Designing a nanobody against a Lactobacillaceae acyltransferase

The target is an acyltransferase from Lactobacillaceae, possibly a single domain of the full protein. The binder is a 120-residue nanobody, numbered sequentially rather than by an antibody scheme.

Target sequence: MNISKFLSMNNIIKSKLKIIFFKIIYHHQLFGAKSIRFRKRFNIQIGKYGRVYIGNRVFFNNDVSVNALECISIGDDVIIGENVKIYDHNHVFGGDSQVVEKHKFKTSPIKIGDNVWIGSNVTILKGVTIGDRSIISAGSVINKDVSSDVIYQQKRISNETVITYYD

Starting nanobody: DVQLVESGGGLVQAGGSLGLSCAASGTISSILAMGWYRQAPGKQREMVATSRFFGITLYADSAKGRFTISRDNAKNTVYLQMNSLKPEDTAVYYCNYILSSDFEFIGLYWGQGTQVTVSS

Co-folded model of the target and the binder:
Amino acid sequence: MNISKFLSMNNIIKSKLKIIFFKIIYHHQLFGAKSIRFRKRFNIQIGKYGRVYIGNRVFFNNDVSVNALECISIGDDVIIGENVKIYDHNHVFGGDSQVVEKHKFKTSPIKIGDNVWIGSNVTILKGVTIGDRSIISAGSVINKDVSSDVIYQQKRISNETVITYYD
Amino acid sequence: DVQLVESGGGLVQAGGSLGLSCAASGTISSILAMGWYRQAPGKQREMVATSRFFGITLYADSAKGRFTISRDNAKNTVYLQMNSLKPEDTAVYYCNYILSSDFEFIGLYWGQGTQVTVSS
């Protein structure tokens, strides 16, 4: 066995051990994930009432996190780029003592379809459905549904204001 | 930049077969999809067959059972084998690549088209 094959086999073993660890910790809350691959610092966080479903042949690049308080489902044949963050919840604002109420969240389920490609640095927010065979351009913040069979791109408008210095 | 060149079109009798190929050249990054579209005179361009990542293939209803898409990733080439051709298959056939380029910028590229004519 050459060094390249040894390093490749070692990475596969580490990935299998990590998914076994998640399945032990979240065994009543993490479903599927039978044929997934991931790189460094992949993380799954599932709250007390949360559920996560992951289909077959799903790839998670570096620094991807899946954060479920209600339900996040991911279909088959999905590629997820670096630093993608998936949250099915947001903090509740307002109340009697704080701008952001401690330990209070509003949740809404997320569904990612089959054969979806998600670019790096995408944030997927609560209540979003991403349709099958869609392609999400890098850097997008997804706060509404994305149709099947589309390339989804967000365009930005920039402004420049000259800094005024005082004597 | 990316350039697509179709080849293999021509004149064929009904019931015949024709193989199309489309080679991509230039700076080829990650290929998300390779596909074939066609446009008959006076009609809109329509999908015929698409090969996506993970080997997922899609066919229009009009192509199922008669056409086969395949790809050679080492040559950055997509093929369309067309069998049992009908006069209604007469069209200009275009290849289409969807690439994830530098910084995962999504590029949509089209070939120049190749004529397929099916005579009765």
């Amino acid at each position: 066995m050459n060094i390249s094959k040894f390093l490749s086999m070692n990475n596969i073993i580490k990935s299998k051990l990590k998914i076994i660890f998640f399945k032990i910790i979240y065994h009543h809350q993490l479903f599927g994930a039978k044929s997934i691959r991931f790189r460094k610092r992949f993380n799954i966080q599932i709250g007390k009432y949360g559920r996560v479903y992951i289909g077959n042949r799903v790839f998670f690049n570096n620094d991807v996190s899946v954060n479920a308080l209600e339900c996040i489902s991911i279909g088959d044949d999905v590629i997820i780029g670096e630093n993608v963050k998936i949250y099915d919840h947001n903090h509740v604002f307002g109340g009697d003592s704080q701008v952001v109420e401690k330990h209070k969240f509003k949740t809404s389920p997320i569904k990612i379809g089959d054969n979806v490609w998600i670019g790096s640095n995408v944030t997927i927010l609560k209540g979003v459905t991403i349709g099958d065979r869609s392609i999400i351009s890098a850097g997008s913040v997804i706060n509404k549904d994305v149709s099947s069979d589309v390339i989804y791109q967000q365009k930005r408008i920039s402004n420049e204001t000259v800094i005024t210095y005082y004597d | 930049d990316v350039q697509l060149v179709e080849s293999g079109g021509g004149l064929v009798q009904a019931g015949g077969s024709l193989g199309l190929s489309c080679a991509a050249s230039g700076t080829i990054s990650s290929i998300l999809a390779m596909g074939w579209y066609r446009q008959a005179p006076g009609k809109q361009r329509e999908m015929v067959a698409t090969s996506r990542f993970f080997g997922i293939t899609l066919y229009a209803d009009s192509a199922k059972g008669r056409f086969t898409i395949s790809r050679d990733n080492a040559k950055n080439t997509v093929y369309l084998q067309m069998n049992s051709l009908k006069p209604e298959d007469t069209a200009v056939y275009y290849c289409n690549y969807i690439l994830s380029s530098d910084f995962e910028f999504i590029g949509l590229y089209w070939g120049q088209g190749t004529q397929v004519t099916v005579s009765s």

The site spans strands and loops of the target, with nonpolar I79, W117, I135 and I151 alongside polar D77, N115, S120 and R133. All structures and effects on binding here are computed, not measured. Each trial is compared with the parent sequence, the best design up to that point.

Trial 1 makes the changes L58V and I106V. Binder L58, in CDR2, rests on target R133, while I106, in CDR3, lies against target W117, I135, S137 and I151. The pair is predicted to impair binding severely, and no reliable complex emerges. Both side chains get shorter and may no longer reach their partners, though their effects cannot be separated.

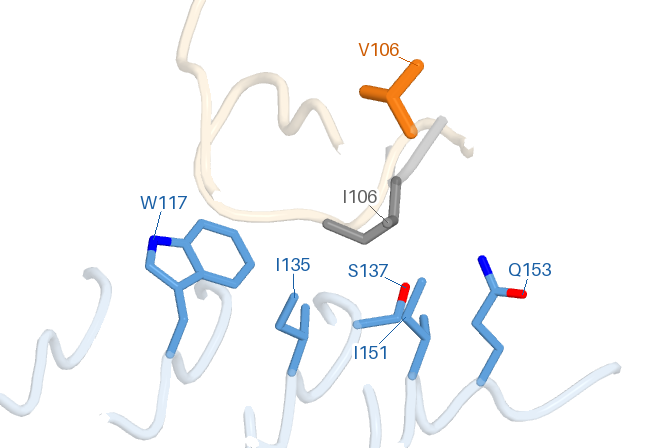
I106V overlaid on the parent pose near target W117, I135 and I151, with the old side chain gray, the new one orange and target residues blue. In every panel, a dashed line is a polar contact in that particular model; the text goes by what most predictions agree on, which may be fewer bonds.

Trial 2 combines R52Q and E104D. Binder R52, in CDR2, hydrogen-bonds to the side chain of target N115 and the backbone of N115 and R133. E104, in CDR3, hydrogen-bonds to target S120 and touches W117 and G119. These changes are expected to hurt badly, leaving the binding position uncertain. Either shorter residue could fall short of its hydrogen-bond partners.

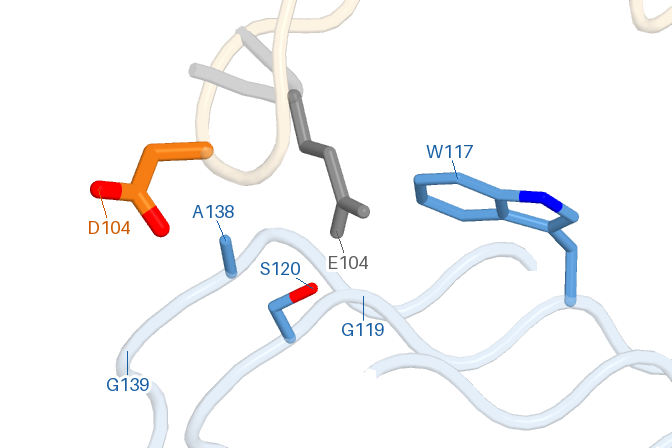
E104D overlaid on the parent pose, with target W117, G119 and S120.

Trial 3 is L58Y alone, replacing the leucine that meets target R133. It is predicted to improve binding and enters the parent sequence. The tyrosine contacts both R133 and N115, and its broad ring probably covers these flat polar groups better. The gain comes even though binder F53 loses a backbone hydrogen bond to N115 and F54 loses touch with target V78.

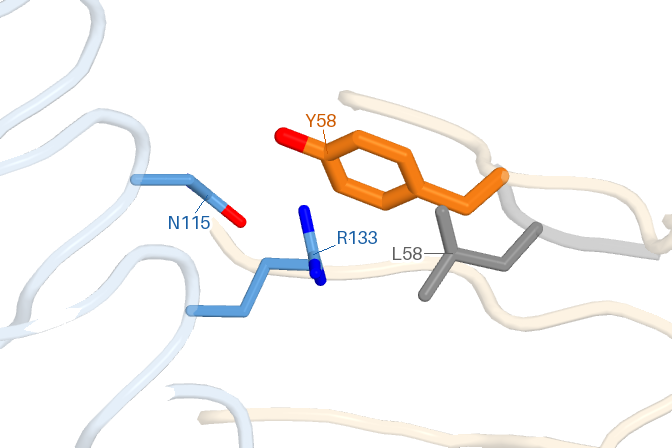
L58Y beside target N115 and R133.

Trial 4 introduces F54L and F105L. Binder F54, in CDR2, sits on target D77 and I79, and F105, in CDR3, only grazes target Q153. The result is expected to hurt binding, so both phenylalanines stay. L54 keeps the same partners, L105 contacts I151 and Q153, and binder L108 also reaches I151. These added contacts do not explain the loss.

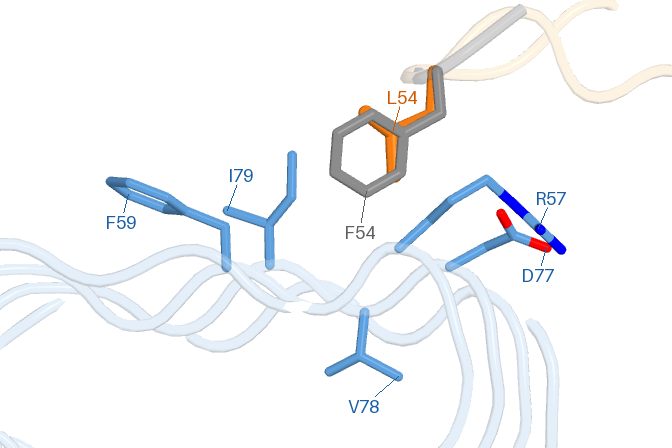
F54L among target D77, V78 and I79.

Trial 5 pairs R52Y with E104L, replacing the binder residues that hydrogen-bond to target N115 and R133, and to S120, respectively. Predicted binding is greatly impaired, with no dependable placement of the nanobody. Tyrosine cannot reproduce arginine's spread of donors, and a leucine side chain cannot hydrogen-bond, so either may be responsible.

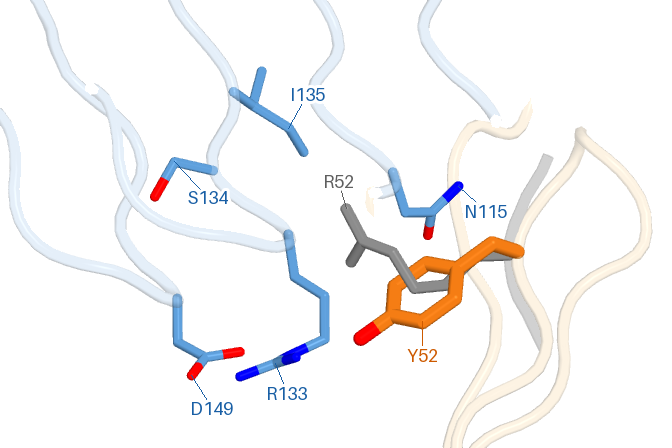
R52Y overlaid on the parent pose near target N115 and R133.

Trial 6 makes L32I and I56K. Binder L32, in CDR1, lies on target W117 and I135, and I56, in CDR2, now touches target D77. Together they are expected to help, and both are carried forward. I32 keeps the leucine's partners. K56 forms a salt bridge with D77 and contacts N115, despite the positive charge of target R57 nearby, and binder F53 regains its backbone hydrogen bond. Charge pairing is a plausible reason, but neither change is tested alone.

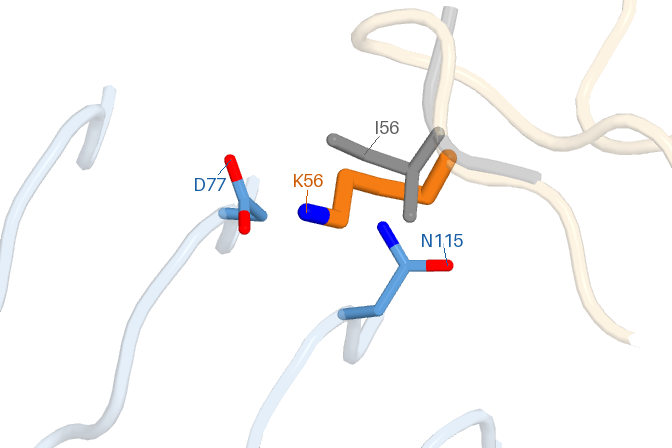
I56K with target D77 and N115.

Trial 7 tries F53L with Y58H. Binder F53, in CDR2, nestles against target I79, N115, V116 and W117, while Y58 leans on R133. The combination is predicted to impair binding sharply, and the model settles on no trustworthy complex. Both replacements offer less surface, but this trial cannot apportion the loss.

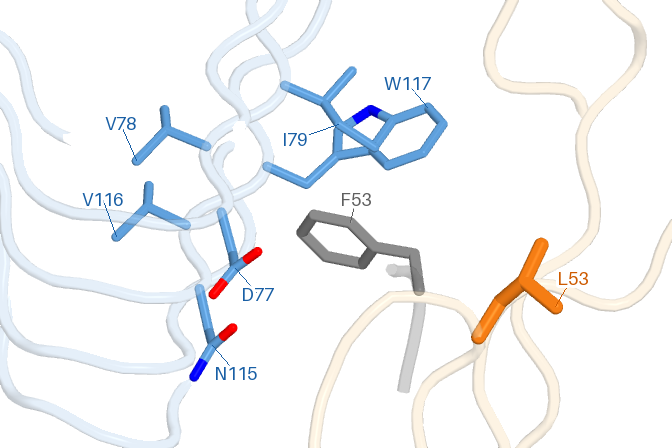
F53L near target I79, N115, V116 and W117.

Trial 8 makes K56T and Y58L, replacing the binder lysine paired with target D77 and the tyrosine on R133. This is expected to hurt a great deal, and the docking becomes unreliable. Threonine cannot form the salt bridge, and leucine undoes the gain of trial 3. Since the starting design docks with L58 and no lysine at 56, those losses alone may not explain so large a drop.

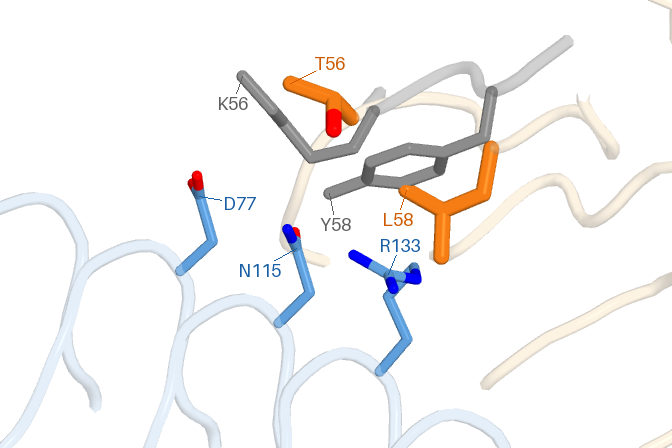
K56T and Y58L with target D77, N115 and R133.

Trial 9 is F105Y, at a binder position that has no consistent target contact in the current parent sequence. Predicted binding is essentially unchanged, and F105 stays. The tyrosine also finds no lasting partner, although neighboring I106 picks up target S137. The added hydroxyl apparently has nothing to engage.

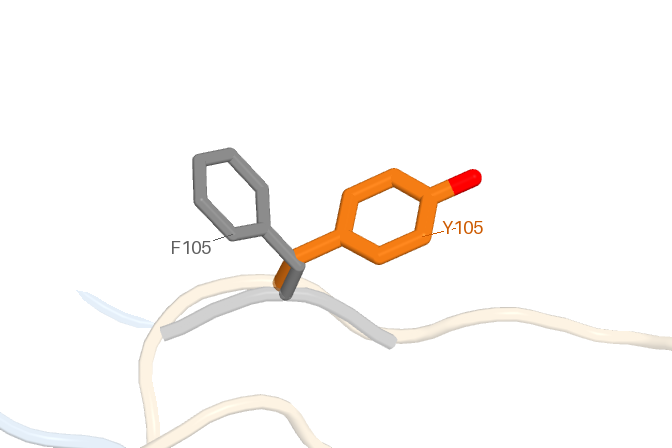
F105Y, with no target residue close enough to draw.

Trial 10 tests F53L by itself, exchanging the ring that meets target I79, N115, V116 and W117. It is predicted to impair binding drastically, with no credible bound arrangement. This change is therefore enough to account for trial 7. Hydrophobicity alone seems insufficient here, and the ring's size and flat shape probably matter.

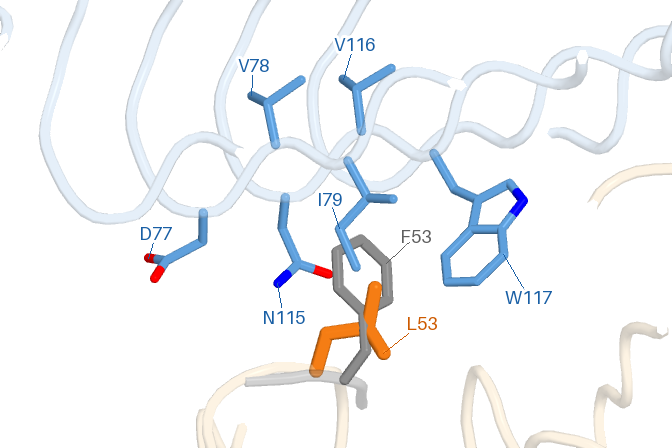
F53L alongside target I79, N115, V116 and W117.

Trial 11 is the single change R52V, at the binder arginine that hydrogen-bonds to target N115 and R133. Valine is expected to hurt severely, and the nanobody finds no convincing position. A short nonpolar side chain cannot supply those bonds. Losing the arginine could also explain trials 2 and 5, which leaves the importance of binder E104 unresolved.

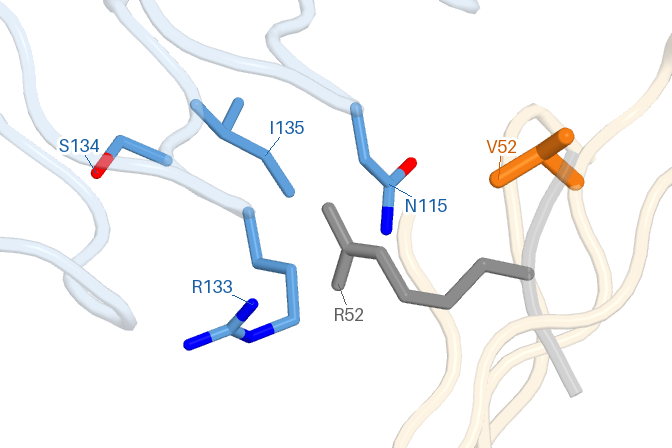
R52V near target N115 and R133.

Trial 12 makes F53R, again replacing the binder ring beside target I79 and W117. A large impairment of binding is predicted, and the complex is too uncertain to read contacts from. Arginine is big but flexible and charged, probably a poor match for this largely nonpolar patch. Together with the leucine result, this suggests a need for an aromatic ring.

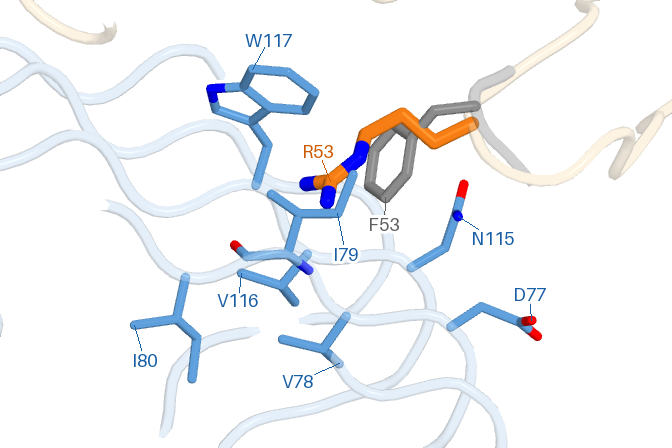
F53R overlaid on the parent pose among target I79, N115, V116 and W117.

Trial 13 combines F53L with I98L. Binder F53 occupies the patch by target W117, and I98, in CDR3, presses on target I135 and I151. The pair is expected to hurt heavily and yields no reliable complex. F53L does that alone, so little can be learned about position 98.

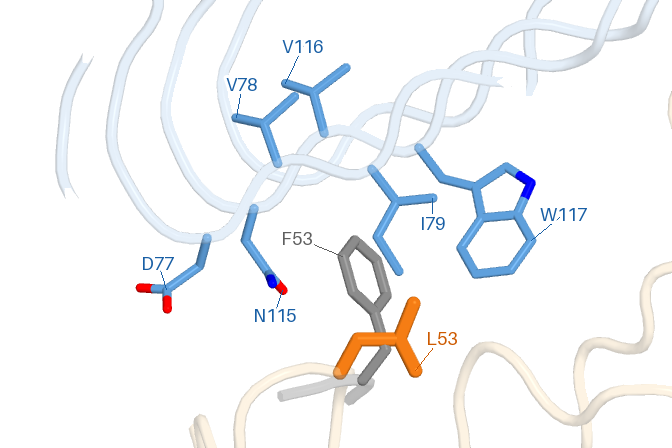
F53L overlaid on the parent pose by target I79, N115 and W117.

Trial 14 brings R52I and F54T. Binder R52 bonds to target N115 and R133, and F54 here covers target R57, D77, V78 and I79. These changes are predicted to impair binding greatly, leaving the pose in doubt. Isoleucine, like valine, lacks side-chain donors, which is probably explanation enough. Any further cost from T54 is hidden.

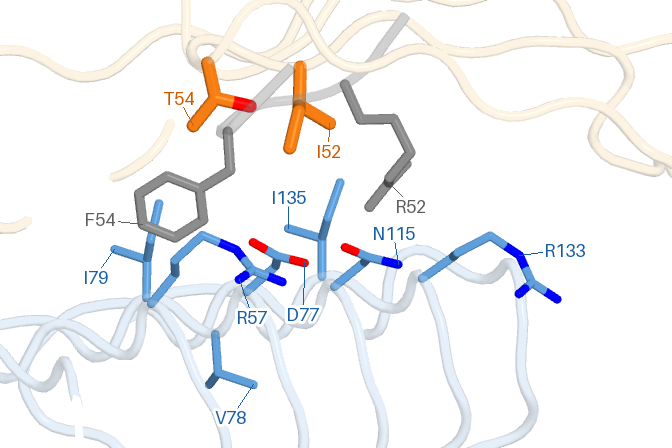
R52I and F54T with target D77, I79, N115 and R133.

Trial 15 makes D102G and F103S in CDR3. Binder D102 only brushes target S120, while F103 lies against I79, G81, W117 and G119 and shares a backbone-to-backbone hydrogen bond with S120. The pair is predicted to improve binding and is kept. S103 preserves that bond, contacts G119 and S120, and hydrogen-bonds to target E82, while G102 just skims W117. Elsewhere, binder F105 gains target I151 and Q153, Y58 regains N115, and I106 loses I135 and I151. The new hydrogen bond, or a more flexible loop with less negative charge near E82, may be the reason, but neither change can be credited separately.

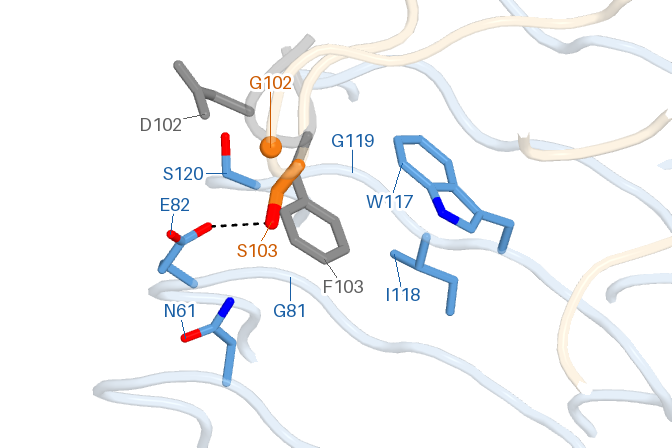
D102G and F103S near target E82, W117, G119 and S120.

The best design overall comes from trial 15 and carries L32I, I56K, L58Y, D102G and F103S. Its interface is modelled with confidence, and it is predicted to bind far better than the starting nanobody.

Final nanobody: DVQLVESGGGLVQAGGSLGLSCAASGTISSIIAMGWYRQAPGKQREMVATSRFFGKTYYADSAKGRFTISRDNAKNTVYLQMNSLKPEDTAVYYCNYILSSGSEFIGLYWGQGTQVTVSS

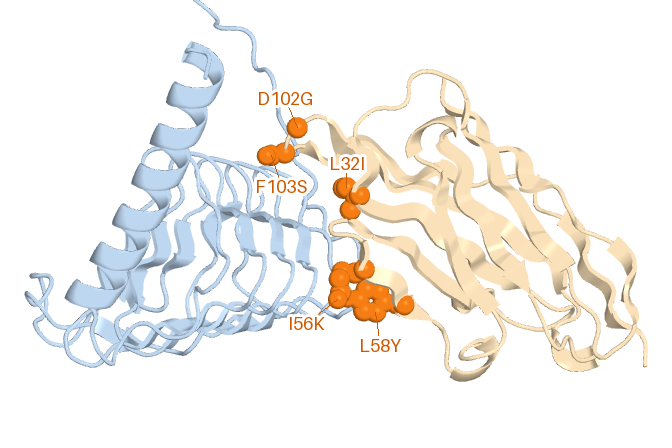
The final complex, with the target pale blue, the binder pale orange and side chains that differ from the start as orange spheres.

Against this target, the predictions most clearly favor two CDR2 anchors: arginine at binder position 52, donating hydrogen bonds to target N115 and the R133 backbone, and phenylalanine at 53, against target I79, V116 and W117. Tyrosine is preferred to leucine at 58, over target N115 and R133. With less direct evidence, they favor phenylalanine at 54 and lysine at 56 beside target D77, and glycine and serine at 102 and 103, with the serine bonding to target E82 and S120. Nonpolar binder residues I32, I98, F105 and L108 together cover target W117, I135 and I151, though tyrosine at 105 makes little difference where tested. The predictions argue against giving up R52, putting leucine or arginine at 53, or shrinking the side chains at 58 and 106, 56 and 58, or 54 and 105 together.